# Antibody Fv variants against an IclR-type helix-turn-helix protein

The starting design was an antibody Fv that had no reliably predicted position on its target, an HTH iclR-type domain-containing protein from Chloroflexota. All structures and effects here came from prediction, not measurement, and real binding may differ.

Target sequence: MGRKQDDRRLDEILAAILRQSEQKAGSIATQLGLDDKTIQRALVQLEDRGDLLFQDDKGRLSWFGQRK

Starting design: VH: EVQLVQSGAEVKKPGSSVKVSCKASGGTFRNYAYSWVRQAPGQGLEWMGVIVPVFDTTNYAQKFQGRVTITADESTSTAYMELSSLRSEDTAVYYCARSRSPNEALKSWGQGTLVTVSS VL: NFMLTQPHSVSESPGKTVTISCTRSSGSIGTAPVQWYQQRPGSAPTTVIYEDSKRPSGVPDRFSGSIDSSSNSASLTISGLKTEDEADYYCQSLDVDTNYQVFGGGTKLTVL

Computed backbone of the complex, before any changes:
């Protein structure tokens, strides 16, 4: 249950990144009702899962797909 | 604003290969996605593939798998597309285009490179 | 694995409004952002709409984009048509399963 629930939240965060380019982690957290620690933990979990994330020099997030 | 400057037009024989260059300026080269899109005379846009230098990843449209190779040289800020085993139907204008990620709009386009394949 | 279908051509008079459709064949149009490109004869494409409805800097506000889930389509709407709008228009979206960029077949807009 916890792993499936974690994947659902992570997928929701990816969908937000994909649909709303040029957003910072804090903006995505506010949109989803998450605090700062929760979003930062989720970004680490996404990278551990193989999601290729990039954060530019202005802090804006992009998803570059999954490592195969 | 970013500029993508492509190499000049080429005339090739069937069965040969062509390698087109795309020199990028503006931004940190490795942090963008570089796509190749072609357009045959009177036809629409056809995506060929993409390279993402920061992740050292490529993705090719199935139609071109095995014939196309997309590479990048970070030292010269240049992307390359090589298409082998050329046929007359490969006659097209070849564009490079840049996006922030492969999932986002192609906001900058090169001027295009006409490749003519004829005997 | 989907196609984006556009009308082959549309025409309308200067000052009027035209809408160009882009219908997704399978899966929801809302799965990934829709882009629109304008290509004038002899030129490279330029972006006129990104992320369904956003305009890049320098694109006039008479260009607008929208999504309709009931018809599974995107639309590019150009109001106050000018002769300079005569061009080919392409929609594009990402296939999130393959990460392929999928282009529509293109629409030739004639301003008569």

Binder residues are marked HC (heavy chain) or LC (light chain), and unmarked residues belong to the target. Numbering runs sequentially along each chain.

Trial 1. HC V52M in CDR-H2 and HC P102I in CDR-H3 replaced two residues whose contacts were uncertain. The modelled interaction stayed about the same, and the start remained the working design. Both new side chains lay against target F64, but reaching that ring was apparently not enough.

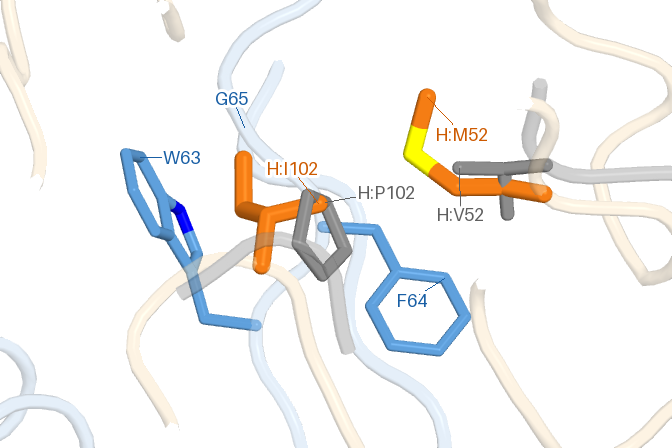
HC P102I and HC V52M near target W63, F64 and G65, with old side chains gray, new ones orange and target residues blue. Here and below, any dashes link polar atoms that lie close in one sampled model; only those that persist from model to model count as bonds in the text.

Trial 2. HC E104T exchanged a CDR-H3 acid with no assignable partner for a small, neutral side chain. This made no appreciable difference to the modelled interaction and was dropped. The Fv still had no settled position.

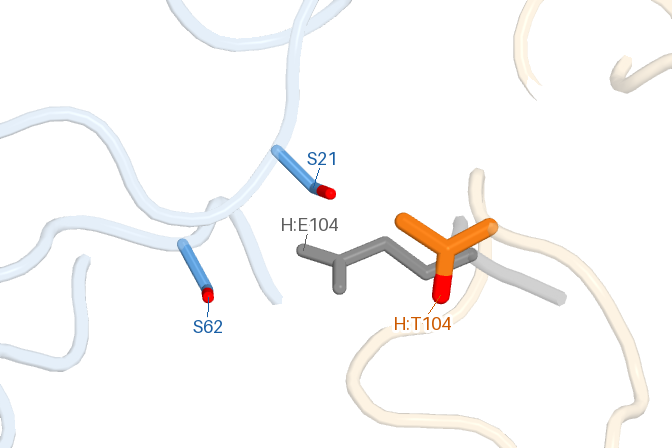
HC E104T near target S21 and S62.

Trial 3. LC G30L added bulk to CDR-L1 and LC N99D added a negative charge to CDR-L3, both at sites without defined contacts. The modelled interaction held level, and neither swap was kept. The binder's placement remained unclear.

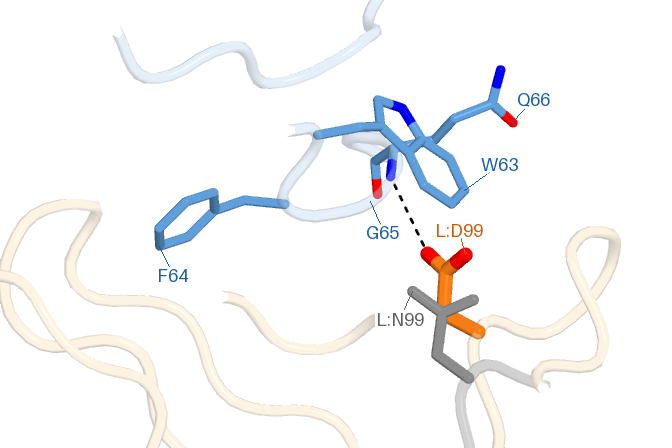
LC N99D beside target W63 through Q66.

Trial 4. HC N31I made a polar CDR-H1 residue, also without a known partner, hydrophobic. The modelled interaction was essentially unchanged, so asparagine stayed. The extra nonpolar surface did not anchor the Fv.

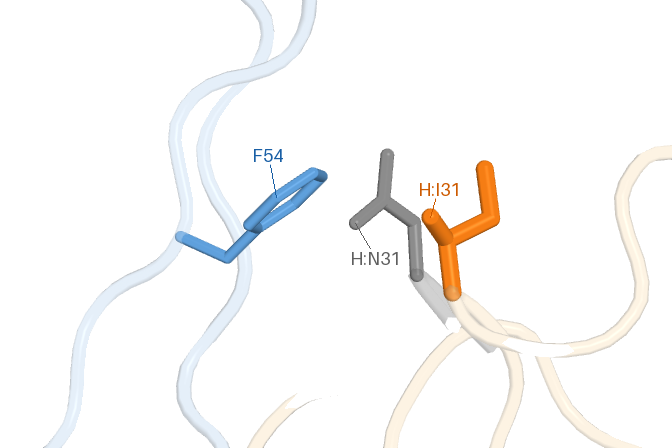
HC N31I near target F54.

Trial 5. HC F55Y added a hydroxyl to CDR-H2, while HC R100N removed a positive charge from CDR-H3. Neither old residue had dependable contacts. The modelled interaction got weaker, and the pair was discarded. With the placement still uncertain, the structure offered no explanation.

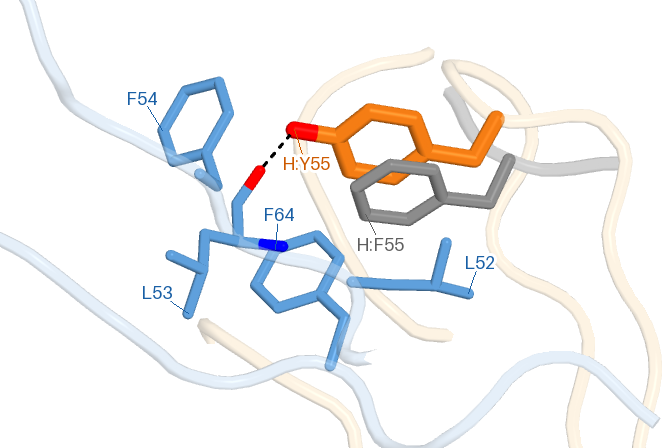
HC F55Y with target L52, L53, F54 and F64.

Trial 6. HC P102A was paired with LC D52F in CDR-L2, again replacing residues with unresolved contacts. The modelled interaction got stronger, and this became the working design. HC A102 rested against target W63 and F64 and formed a main-chain hydrogen bond with the W63 backbone, whereas LC F52 found no consistent partner. Alanine has the backbone NH that proline lacks and probably suited pairing with this target strand, although neither swap was tested alone.

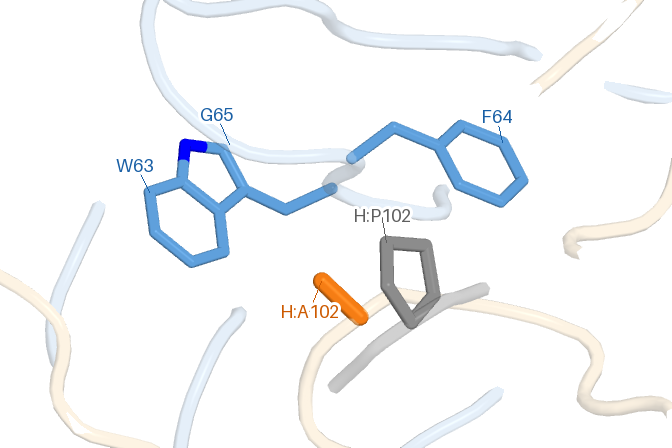
HC P102A beside target W63, F64 and G65.

Trial 7. HC F55L replaced a ring that covered target L52, L53, F54 and F64, and HC A102V enlarged the alanine bonded to W63. The result was a much weaker modelled interaction, and both were rejected. The Fv lost its defined position. Reduced coverage of the hydrophobic patch, crowding of the strand by the branched valine, or both could have been responsible.

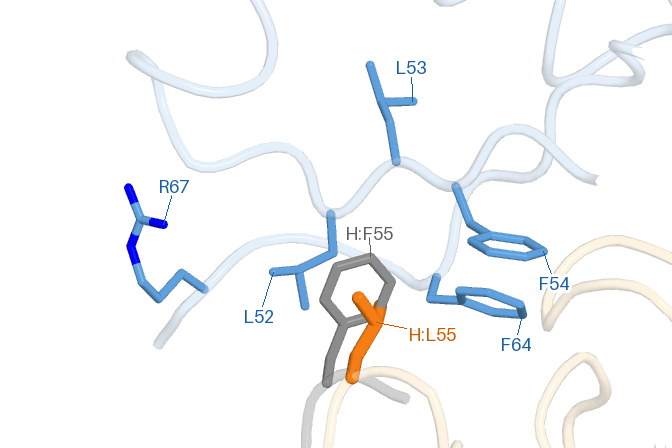
HC F55L with target L52, L53, F54, F64 and R67.

Trial 8. LC D97E lengthened a CDR-L3 acid that made no regular contact with the target. The modelled interaction hardly moved, and the swap was not retained. Glutamate likewise found no partner, which probably explained the indifference, though HC R100 stopped packing against target E22.

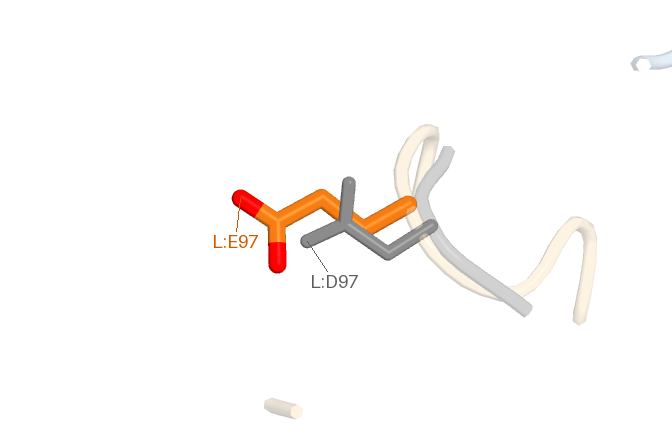
LC D97E, with no target residue close enough to draw.

Trial 9. LC N99E replaced an asparagine that only grazed target W63, G65 and Q66. It strengthened the modelled interaction and joined the working design. The glutamate lay against W63 and G65 and hydrogen-bonded to the Q66 backbone, while LC V96 gained contact with L18. The longer side chain probably reached what asparagine could only brush.

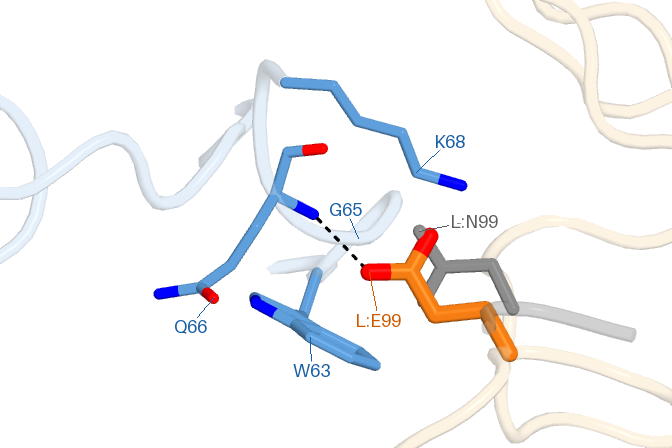
LC N99E near target W63, G65, Q66 and K68.

Trial 10. HC A102I enlarged the alanine on target W63 and F64, and LC E99N reverted the glutamate touching W63, G65 and Q66. The modelled interaction became far weaker, so the working design stood. Isoleucine kept the aromatic contacts but lost the backbone bond, and LC N99 made only glancing contact. HC S101 gained contact with F64, but HC R100 lost its E22 salt bridge and S62 hydrogen bond, and LC V96 left L18. Since the loss exceeded the previous trial's gain, isoleucine probably did harm of its own by displacing CDR-H3.

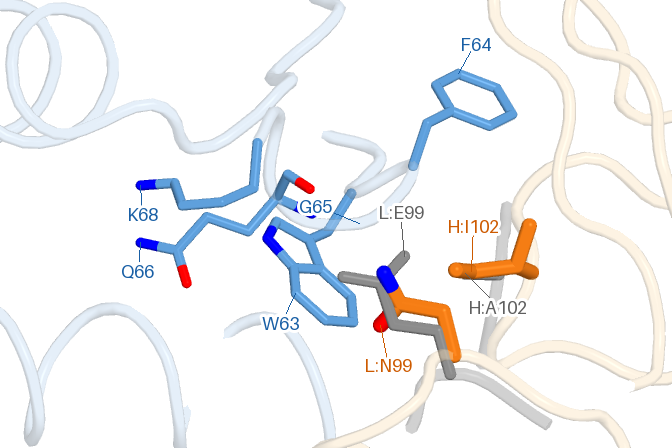
HC A102I and LC E99N with target W63 through Q66 and K68.

Trial 11. HC N103P replaced a CDR-H3 asparagine that touched target L18 and hydrogen-bonded to its backbone. A stronger modelled interaction followed, and the swap was carried forward. Proline kept the contact with this helix residue without the hydrogen bond. The contacts alone did not explain the gain, but proline may have stiffened the loop in a useful shape.

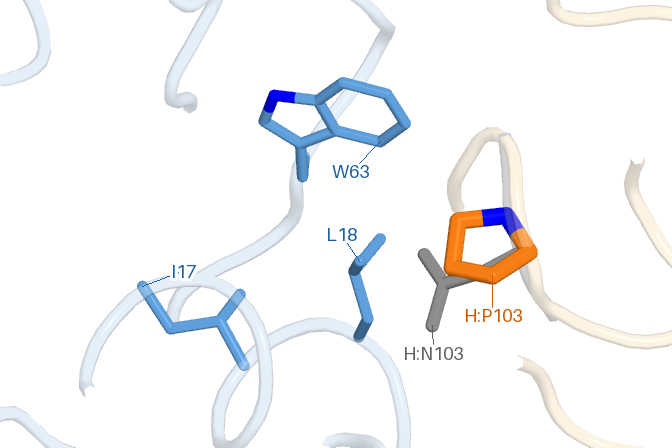
HC N103P near target I17, L18 and W63.

Trial 12. HC F55L removed the ring lying on target L52, L53, F54 and F64, this time alongside HC E104L, at a residue touching S21. The modelled interaction weakened sharply, and neither was kept. The Fv could no longer be placed reliably. Two such results with HC L55 suggested that the ring mattered, though each involved a second swap.

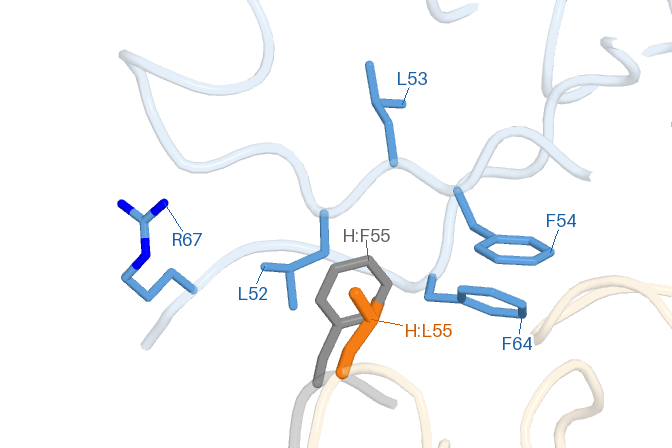
HC F55L beside target L52, L53, F54, F64 and R67.

Trial 13. HC V52I enlarged a valine on target F64. LC E99R reversed the charge of the glutamate that contacted W63, G65 and Q66 and by now formed a salt bridge with K68. The pair made the modelled interaction much weaker and was dropped. Isoleucine still met F64, but arginine touched only G65, and HC F55 lost L53. Placing a positive charge near K68 was a plausible cause.

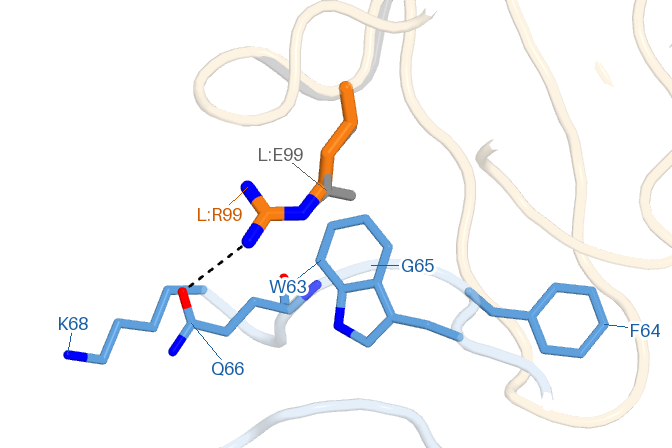
LC E99R with target W63 through Q66 and K68.

Trial 14. HC A33Y in CDR-H1 and LC V96L in CDR-L3 enlarged residues that rested on target F64 and L18, respectively. The modelled interaction was far weaker, and the smaller residues stayed. No dependable arrangement remained, perhaps because one or both sites lacked room for the added bulk.

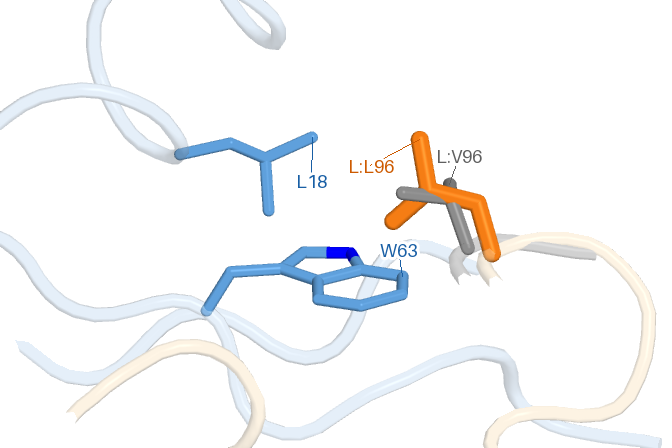
LC V96L near target L18 and W63.

Trial 15. HC V52I, at the F64 contact, was combined with LC E51T, which shortened a CDR-L2 glutamate that touched target Q20 and hydrogen-bonded to the side chain and backbone of S21. The modelled interaction came out about even, leaving the working design as it was. Isoleucine stayed on F64, threonine kept one bond to S21, and HC K107 gained a salt bridge with E22, although HC E104 also approached that acid. These changes may have offset each other. The tolerance of HC I52 here pointed to LC E99R as the main problem in trial 13.

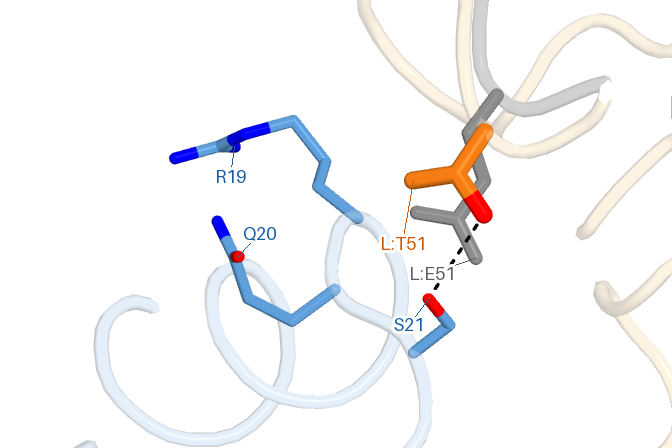
LC E51T beside target R19, Q20 and S21.

Trial 16. HC V54F enlarged a CDR-H2 valine lying on target F54, and HC E104A trimmed the glutamate touching S21. Together they made the modelled interaction stronger and entered the working design. The new ring met target F54, the alanine had no lasting contact, and HC R100 packed against E22. Broader aromatic contact or removal of an acid near E22 could have helped, but the effects were not separated.

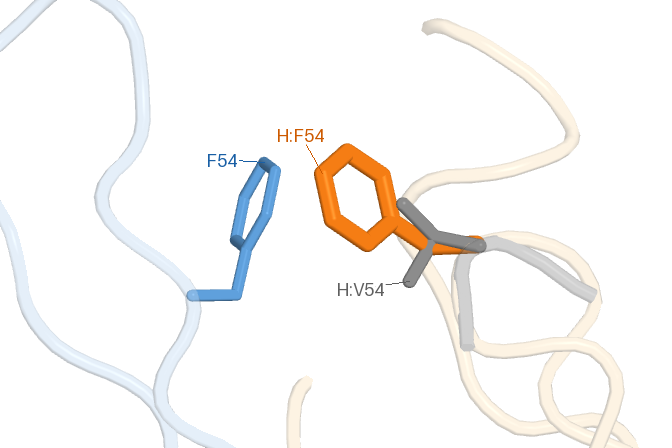
HC V54F beside target F54.

Trial 17. HC V52Q made the valine on target F64 polar, and LC P33L replaced a CDR-L1 proline resting on L18 and R19. The modelled interaction got much weaker, and both were rejected. Glutamine lost F64, while leucine met W63 and F64 instead of the helix. LC G30 lost its hydrogen bond to R19 and LC E51 its contact with Q20, suggesting that the Fv had shifted.

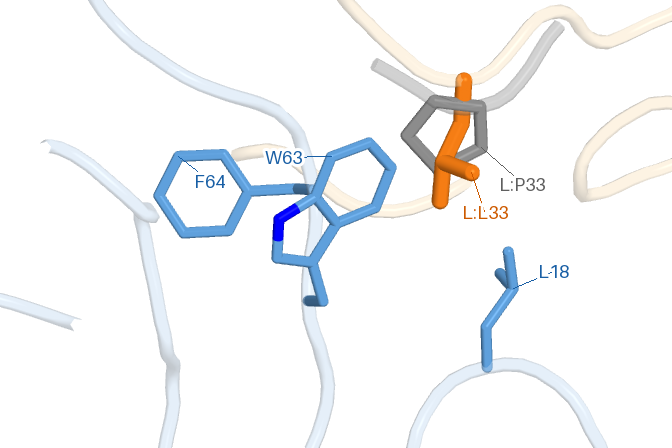
LC P33L with target L18, W63 and F64, the old binder superimposed on the new pose.

The best design came from trial 16, with a confidently predicted interface and a far stronger modelled interaction than the start. It carried HC V54F, HC P102A, HC N103P, HC E104A, LC D52F and LC N99E.

Final design: VH: EVQLVQSGAEVKKPGSSVKVSCKASGGTFRNYAYSWVRQAPGQGLEWMGVIVPFFDTTNYAQKFQGRVTITADESTSTAYMELSSLRSEDTAVYYCARSRSAPAALKSWGQGTLVTVSS VL: NFMLTQPHSVSESPGKTVTISCTRSSGSIGTAPVQWYQQRPGSAPTTVIYEFSKRPSGVPDRFSGSIDSSSNSASLTISGLKTEDEADYYCQSLDVDTEYQVFGGGTKLTVL

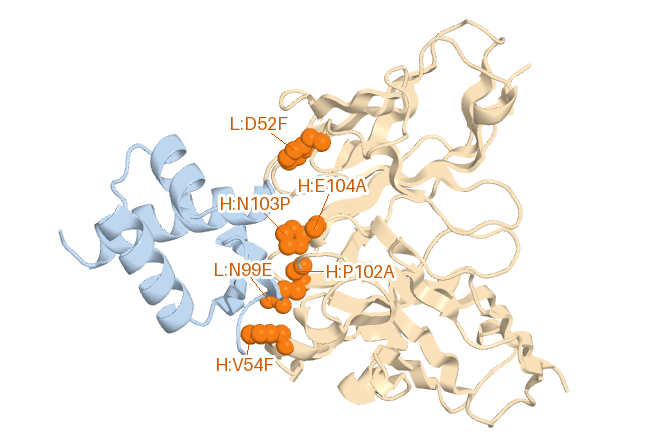
The final complex, with the target pale blue, the binder pale orange and side chains that differ from the start as orange spheres.

The predictions favored hydrophobic cover for the target's strands: phenylalanine at HC 55 across L52, L53, F54 and F64, another at HC 54 against target F54, and compact nonpolar residues at HC 33 and HC 52 against F64. In CDR-H3, they favored a small alanine at HC 102 that could bond to the W63 backbone, followed by proline on L18. LC P33 and LC V96 also covered that helix residue.

Polar contacts completed the predicted interface. HC R100 formed salt bridges with E22 and D56, LC E51 hydrogen-bonded to S21, and LC E99 supplied a long acidic side chain that reached Q66 and K68. The predictions argued against asparagine or arginine at LC 99, branched residues at HC 102, leucine at HC 55, a polar residue at HC 52, and added bulk at HC 33, LC 33 or LC 96, although most of these cautions rested on paired swaps.